# Nanobody changes against a Hymenobacter STAS/SEC14 domain-containing protein

Target, a STAS/SEC14 domain-containing protein from Hymenobacter: MPFSALRIYFDNPAGRVLEHPDGYVVILYHPGARVLFELQAFLQHTGQLLHRRGWHKLLSDHRAMTPFSAEERAWILDYWLTRQTEGGTAIVGAGVYPPAHLAQLPAAHLDQPAHLPGITYRFFATPEAAAAWLAQYA

Starting nanobody, numbered sequentially along the chain: QVQLVEYGGGSVQAGGYLRLSCVASGSTLFIAAMGWYRQAPGKERELVASINSDGITNYADSVKGRFTISRDNAKNTVYLQMNSLKPEDTAVYYCAAWPVFVGADPYWGQGTQVTVSS

Nothing here was measured; all structures and outcomes are computed predictions.

## Aspartate in place of Asn58

With aspartate in place of Asn58 in CDR2, the binder's affinity was predicted to hold about steady. Asparagine had rested against the target's helical Ala108, while aspartate found no lasting partner, suggesting a dispensable contact. The starting design remained the running best.

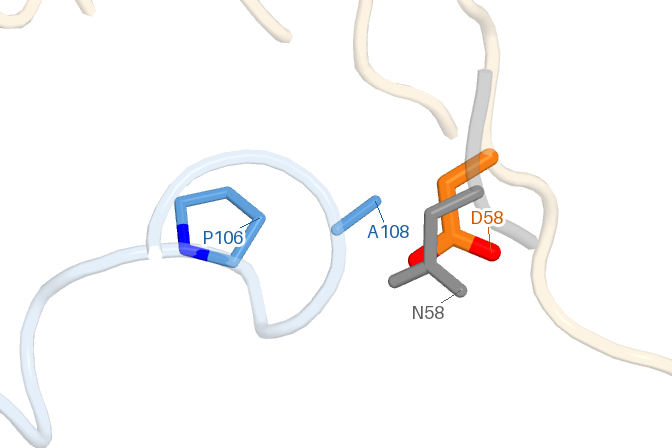
Aspartate in place of Asn58, with the old side chain gray, the new one orange and target Pro106 and Ala108 blue. In every panel, a dashed line is a polar contact in that particular model; a bond that most other predictions lack is treated as absent in the text.

## Aspartate in place of Asn52, asparagine in place of Ala104

These changes, in CDR2 and CDR3 respectively, left the predicted hold looser than the running best's and were dropped. Asp52 lost asparagine's contact with target His109. Asn104 kept target Tyr97 and His101, reached Phe123 and hydrogen-bonded to the His101 backbone. Placing a polar amide among aromatic rings may have been costly, but neither change was isolated.

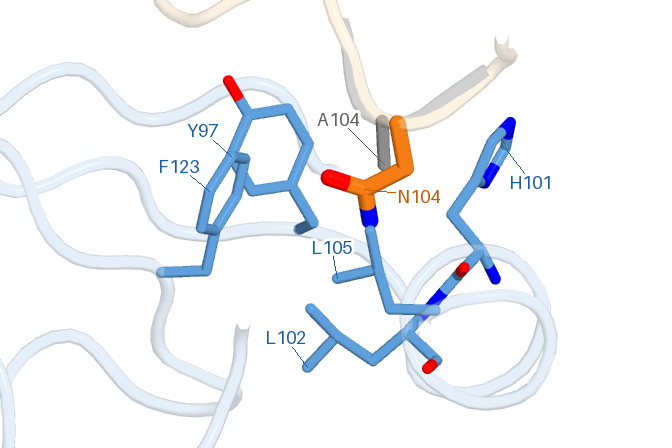
Asparagine in place of Ala104, near target Tyr97, His101 and Phe123.

## Glutamine in place of Pro99, valine in place of Gly103

Versus the running best, this CDR3 candidate was predicted to bind worse and was discarded. Gln99 gained contact with target Leu77, and Val103, like glycine, only grazed the target. Binder Val102 lost its backbone hydrogen bond to target Arg73. Proline and glycine have unusual backbone preferences, so replacing them may have reshaped the loop.

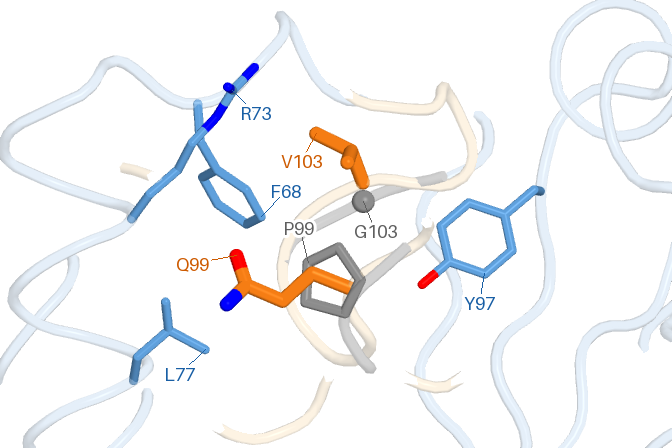
Glutamine in place of Pro99 and valine in place of Gly103, near target Arg73, Leu77 and Tyr97.

## Leucine in place of Phe30

Introduced into CDR1, leucine in place of Phe30 improved predicted binding, and this candidate became the running best. Phenylalanine had touched target Leu77, Trp80, Leu81 and Ile119; leucine retained only the helical Leu77 and Leu81. Reduced contact does not explain the gain, though a smaller hydrophobic side chain may have settled more easily against the helix.

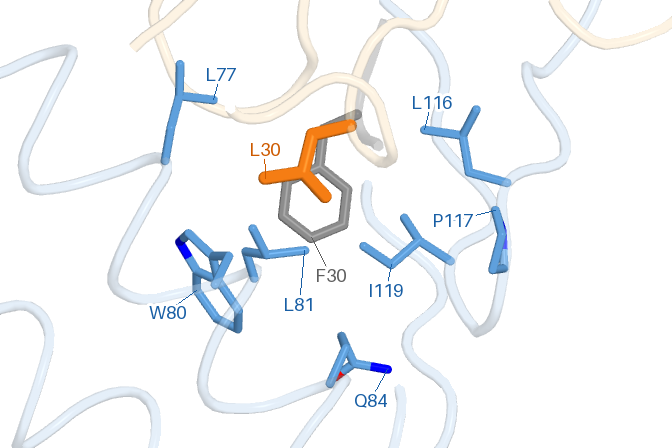
Leucine in place of Phe30, near target Leu77, Trp80, Leu81 and Ile119.

## Arginine in place of Ile31, isoleucine in place of Ala33

This CDR1 pair was predicted to enhance affinity and joined Leu30 in the running best. Position 31 only skimmed the target near Leu116, before and after. Ile33 kept alanine's contact with target His109 and extended to Pro106, while binder Asn52 gained a hydrogen bond to target Gln112. A larger nonpolar side chain plausibly suited those rings, although credit could not be divided.

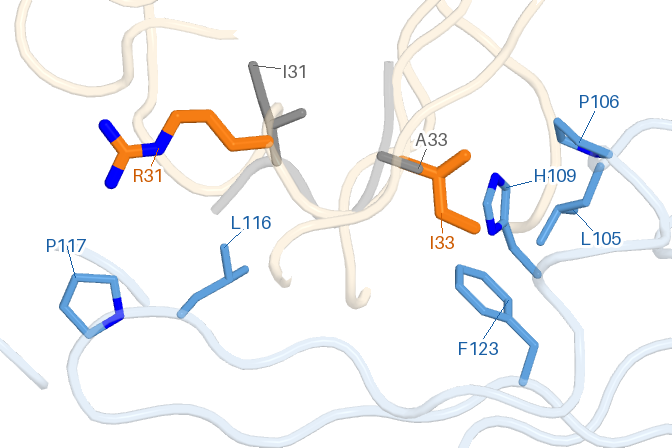
Arginine in place of Ile31 and isoleucine in place of Ala33, near target Pro106, His109 and Leu116.

## Arginine in place of Ser50, glycine in place of Pro99

With these changes in CDR2 and CDR3, predicted affinity fell sharply, and the running best stood. Arg50 traded serine's hydrogen bond to target His109 for one to the target's Gln104 backbone, which binder Trp98 no longer bonded. Gly99 lost the contact proline now made with target Leu77. Crowding by arginine, a more flexible loop, or both could have been responsible.

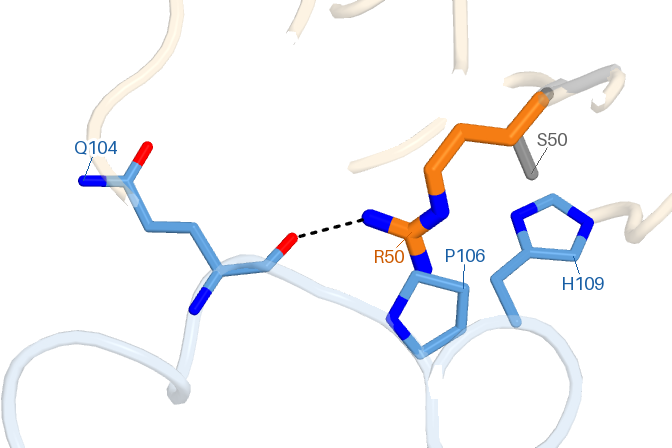
Arginine in place of Ser50, near target Gln104, Pro106 and His109.

## Tyrosine in place of Ser50

Tyrosine in place of Ser50 loosened the predicted hold relative to the running best and was not kept. The ring lay against target Pro106 and Ala108, but the His109 hydrogen bond disappeared, and binder Asn52, Ile56 and Asn58 lost contacts. As with arginine, bulk here seemed to displace neighbouring residues.

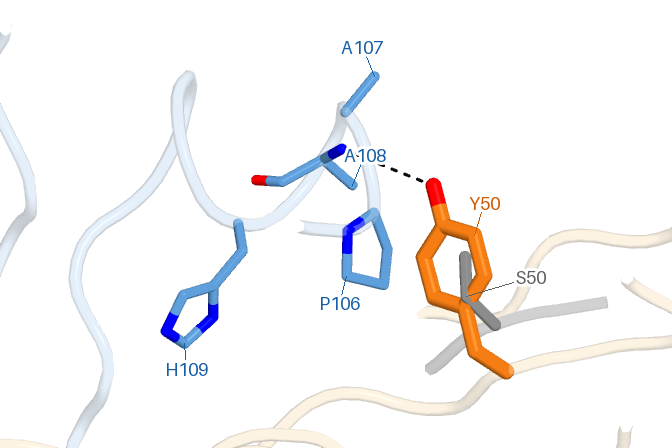
Tyrosine in place of Ser50, near target Pro106, Ala108 and His109.

## Tyrosine in place of Ala32, aspartate in place of Ser53

Against the running best, this candidate was predicted to bind far worse and was set aside. In CDR1, Tyr32 made only glancing contact, as alanine had. In CDR2, Asp53 kept serine's hydrogen bond to the target's His115 backbone and added one to that of Leu116. However, binder Ile33 left target Pro106, and binder Asn52 lost its bond to target Gln112. Ring bulk or a partly buried charge may have outweighed the added bond.

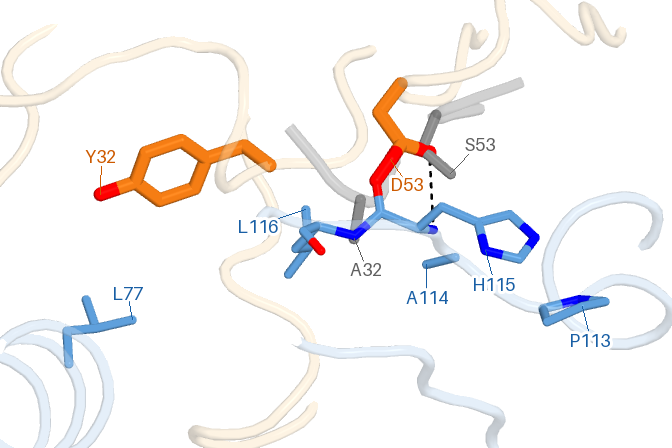
Tyrosine in place of Ala32 and aspartate in place of Ser53, near target Ala114, His115 and Leu116.

## Alanine in place of Val100, serine in place of Val102

Introduced together into CDR3, these changes had little effect on predicted binding and were not adopted. Ala100 kept target Tyr121 but lost Leu116. Ser102 shed side-chain contact with target Arg73 and Ile76, yet retained Leu77 and the backbone hydrogen bond to Arg73. That bond may have mattered more than side-chain size.

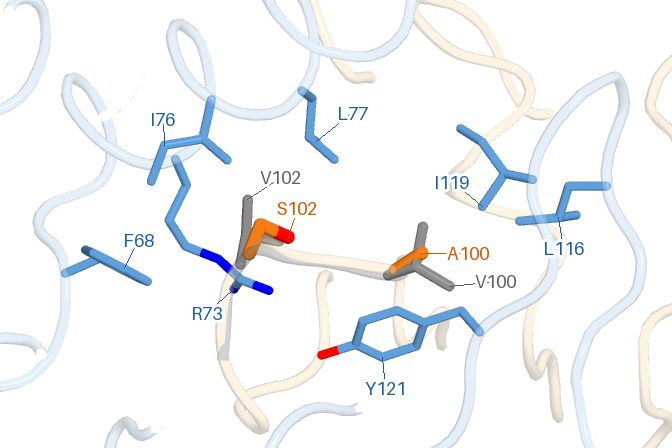
Alanine in place of Val100 and serine in place of Val102, near target Arg73, Leu77, Leu116 and Tyr121.

## Histidine in place of Ala104, tyrosine in place of Asp105

This CDR3 candidate was predicted to lower affinity and was discarded. His104 touched target Tyr97 and His101, just as alanine had. Tyr105 reached target Pro67 and the Phe68 backbone but gave up aspartate's hydrogen bond to target Gln104, and binder Trp98 lost its bond to that residue's backbone. The added rings may have shifted the loop.

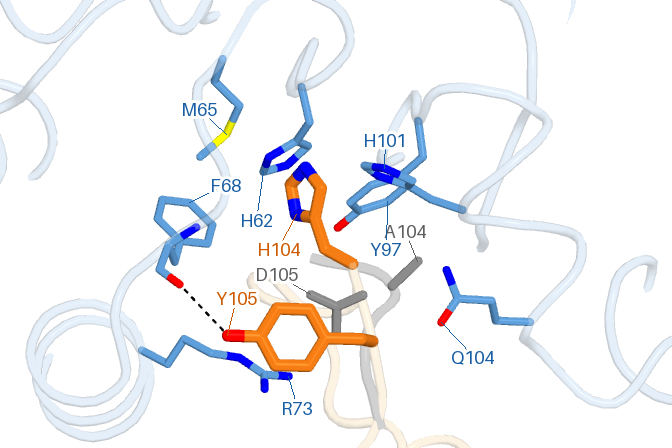
Histidine in place of Ala104 and tyrosine in place of Asp105, near target Phe68, Tyr97, His101 and Gln104.

## Glutamate in place of Thr57, aspartate in place of Val102

With both acidic changes, predicted affinity fell, leaving the running best in place. Position 57 in CDR2 stayed at the margin of target His109. In CDR3, Asp102 formed a salt bridge with target Arg73 but lost valine's backbone bond to it and the contacts with Ile76 and Leu77. Since serine had been tolerated here, charge beside a hydrophobic patch or the lost backbone bond were plausible causes.

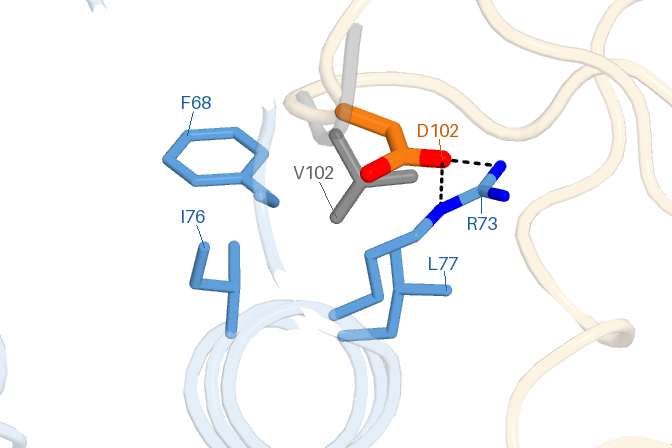
Aspartate in place of Val102, near target Arg73, Ile76 and Leu77.

## Isoleucine in place of Val100

Isoleucine in place of Val100 left the predicted hold about as it was and was not carried forward. The longer CDR3 side chain kept target Leu116 and Tyr121 and added Ile119. Taken with the alanine candidate, this suggested that these hydrophobic strand residues accepted several sizes of aliphatic partner.

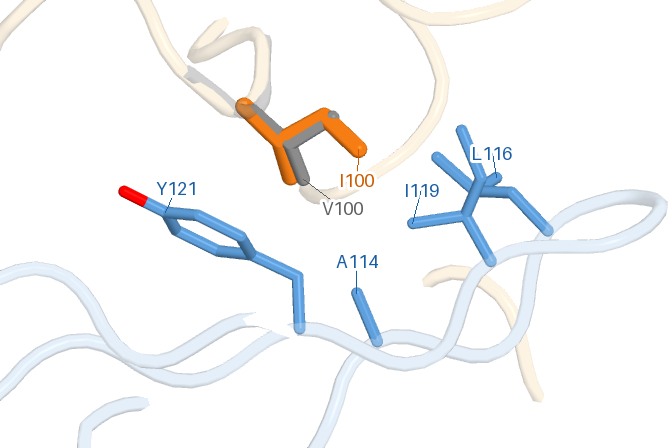
Isoleucine in place of Val100, near target Leu116, Ile119 and Tyr121.

## Valine in place of Ile56

Valine in place of Ile56 was predicted to bind about as well as the running best, which was retained. Shortening this CDR2 side chain reduced its contact with the target's loop residue Gln112 to a graze. Nonpolar contact with that polar residue apparently contributed little.

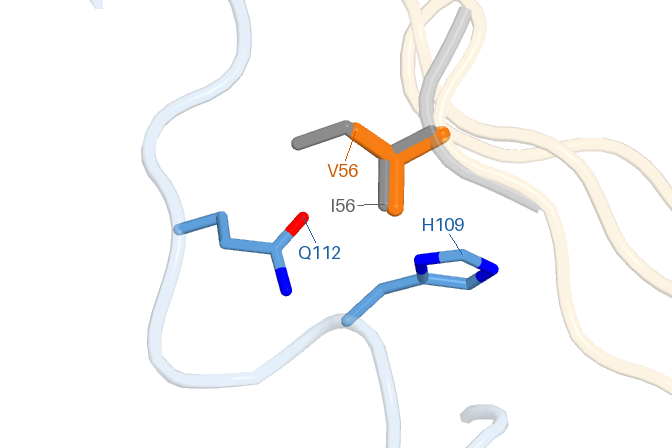
Valine in place of Ile56, near target His109 and Gln112.

## Isoleucine in place of Arg31, proline in place of Ala104

Introduced together, these changes improved predicted binding and gave a new running best. The restored Ile31 in CDR1 remained peripheral, while binder Leu29 and Leu30 regained contacts with the target helix bearing Leu77 and Leu81. In CDR3, Pro104 kept target Tyr97 and His101 and added Leu102 and Leu105. Its compact, rigid ring may have suited this largely nonpolar site better than asparagine or histidine, though none was tried alone.

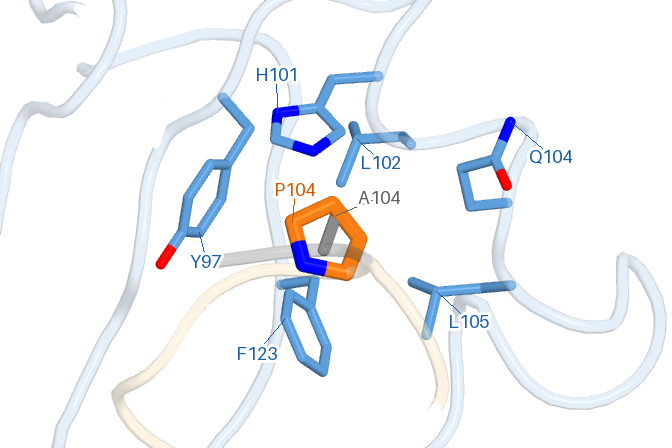
Proline in place of Ala104, near target Tyr97, His101, Leu102 and Leu105.

## Arginine in place of Asn52, tyrosine in place of Asp54

This CDR2 candidate was predicted to lower affinity and was dropped. Arg52 hydrogen-bonded to the target backbone at Ala108, Gln112 and Pro113 but lost asparagine's contact with His109. Tyr54 touched target His115 without aspartate's hydrogen bond. Binder Ile33 and Ser50 also left target Pro106, suggesting that the larger residues disturbed the fit.

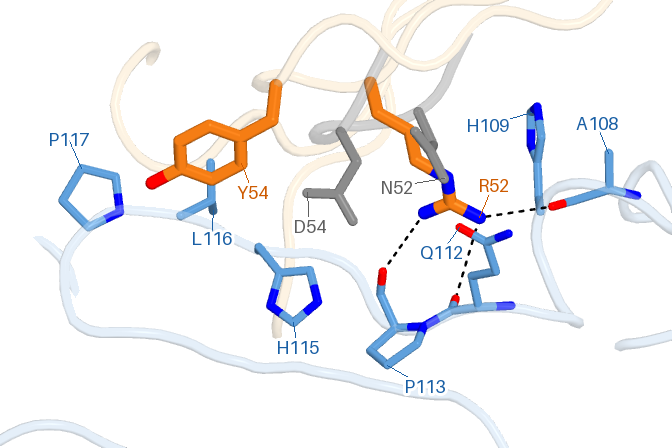
Arginine in place of Asn52 and tyrosine in place of Asp54, near target His109, Gln112 and His115.

## Aspartate in place of Asn58

With aspartate in place of Asn58 in the current running best, predicted affinity again held about steady, and asparagine was retained. This time aspartate preserved the contact with target Ala108, so that contact seemed to matter little either way.

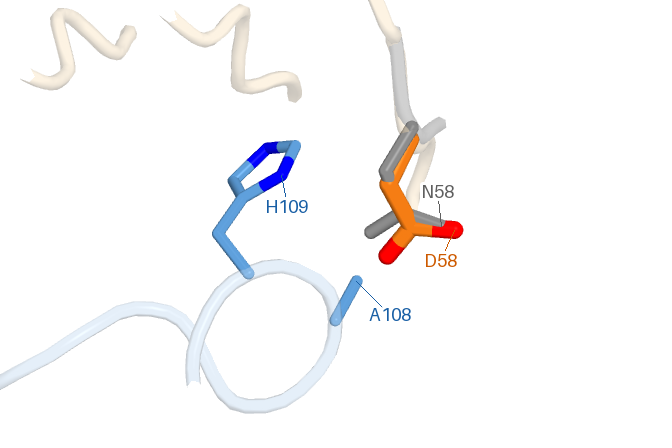
Aspartate in place of Asn58, near target Ala108 and His109.

## The resulting design

The best design overall carried leucine in place of Phe30, isoleucine in place of Ala33 and proline in place of Ala104. It was predicted to bind far better than the starting nanobody, with a confidently modelled interface.

Final sequence: QVQLVEYGGGSVQAGGYLRLSCVASGSTLLIAIMGWYRQAPGKERELVASINSDGITNYADSVKGRFTISRDNAKNTVYLQMNSLKPEDTAVYYCAAWPVFVGPDPYWGQGTQVTVSS

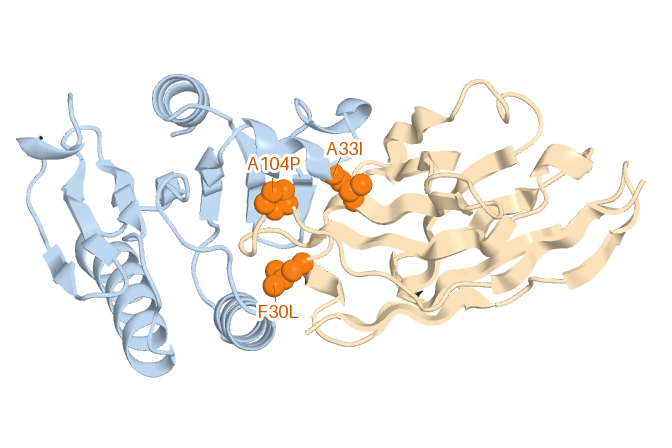
The whole final complex, with the target pale blue, the binder pale orange and side chains differing from the start as orange spheres.

## What this target wants from a binder

The predictions favored moderately sized nonpolar side chains: binder Leu30 against target Leu77 and Leu81, Ile33 against target Pro106 and His109, and Pro104 among target Tyr97, His101, Leu102 and Leu105. Only Leu30's benefit was isolated.

CDR3 carried much of the modelled interface. Its Trp98 lay along target Gln104 to Pro106, its Phe101 met target Trp80, Ile119 and Tyr121 (neither aromatic was varied), and its backbone at 102 and 105 bonded to target Arg73. In CDR2, the predictions favored small polar residues: Ser50 bonding to target His109, Asn52 to Gln112, and Ser53 and Asp54 to His115. Binder positions 56, 58 and 100 tolerated modest changes.

The predictions argued against bulk at binder position 50 and, less certainly because the changes were paired, against charge at 52, 53 or 102, large rings at 32, 54, 104 or 105, and replacing Pro99 or Gly103. New hydrogen bonds or salt bridges did not rescue candidates that lost established contacts.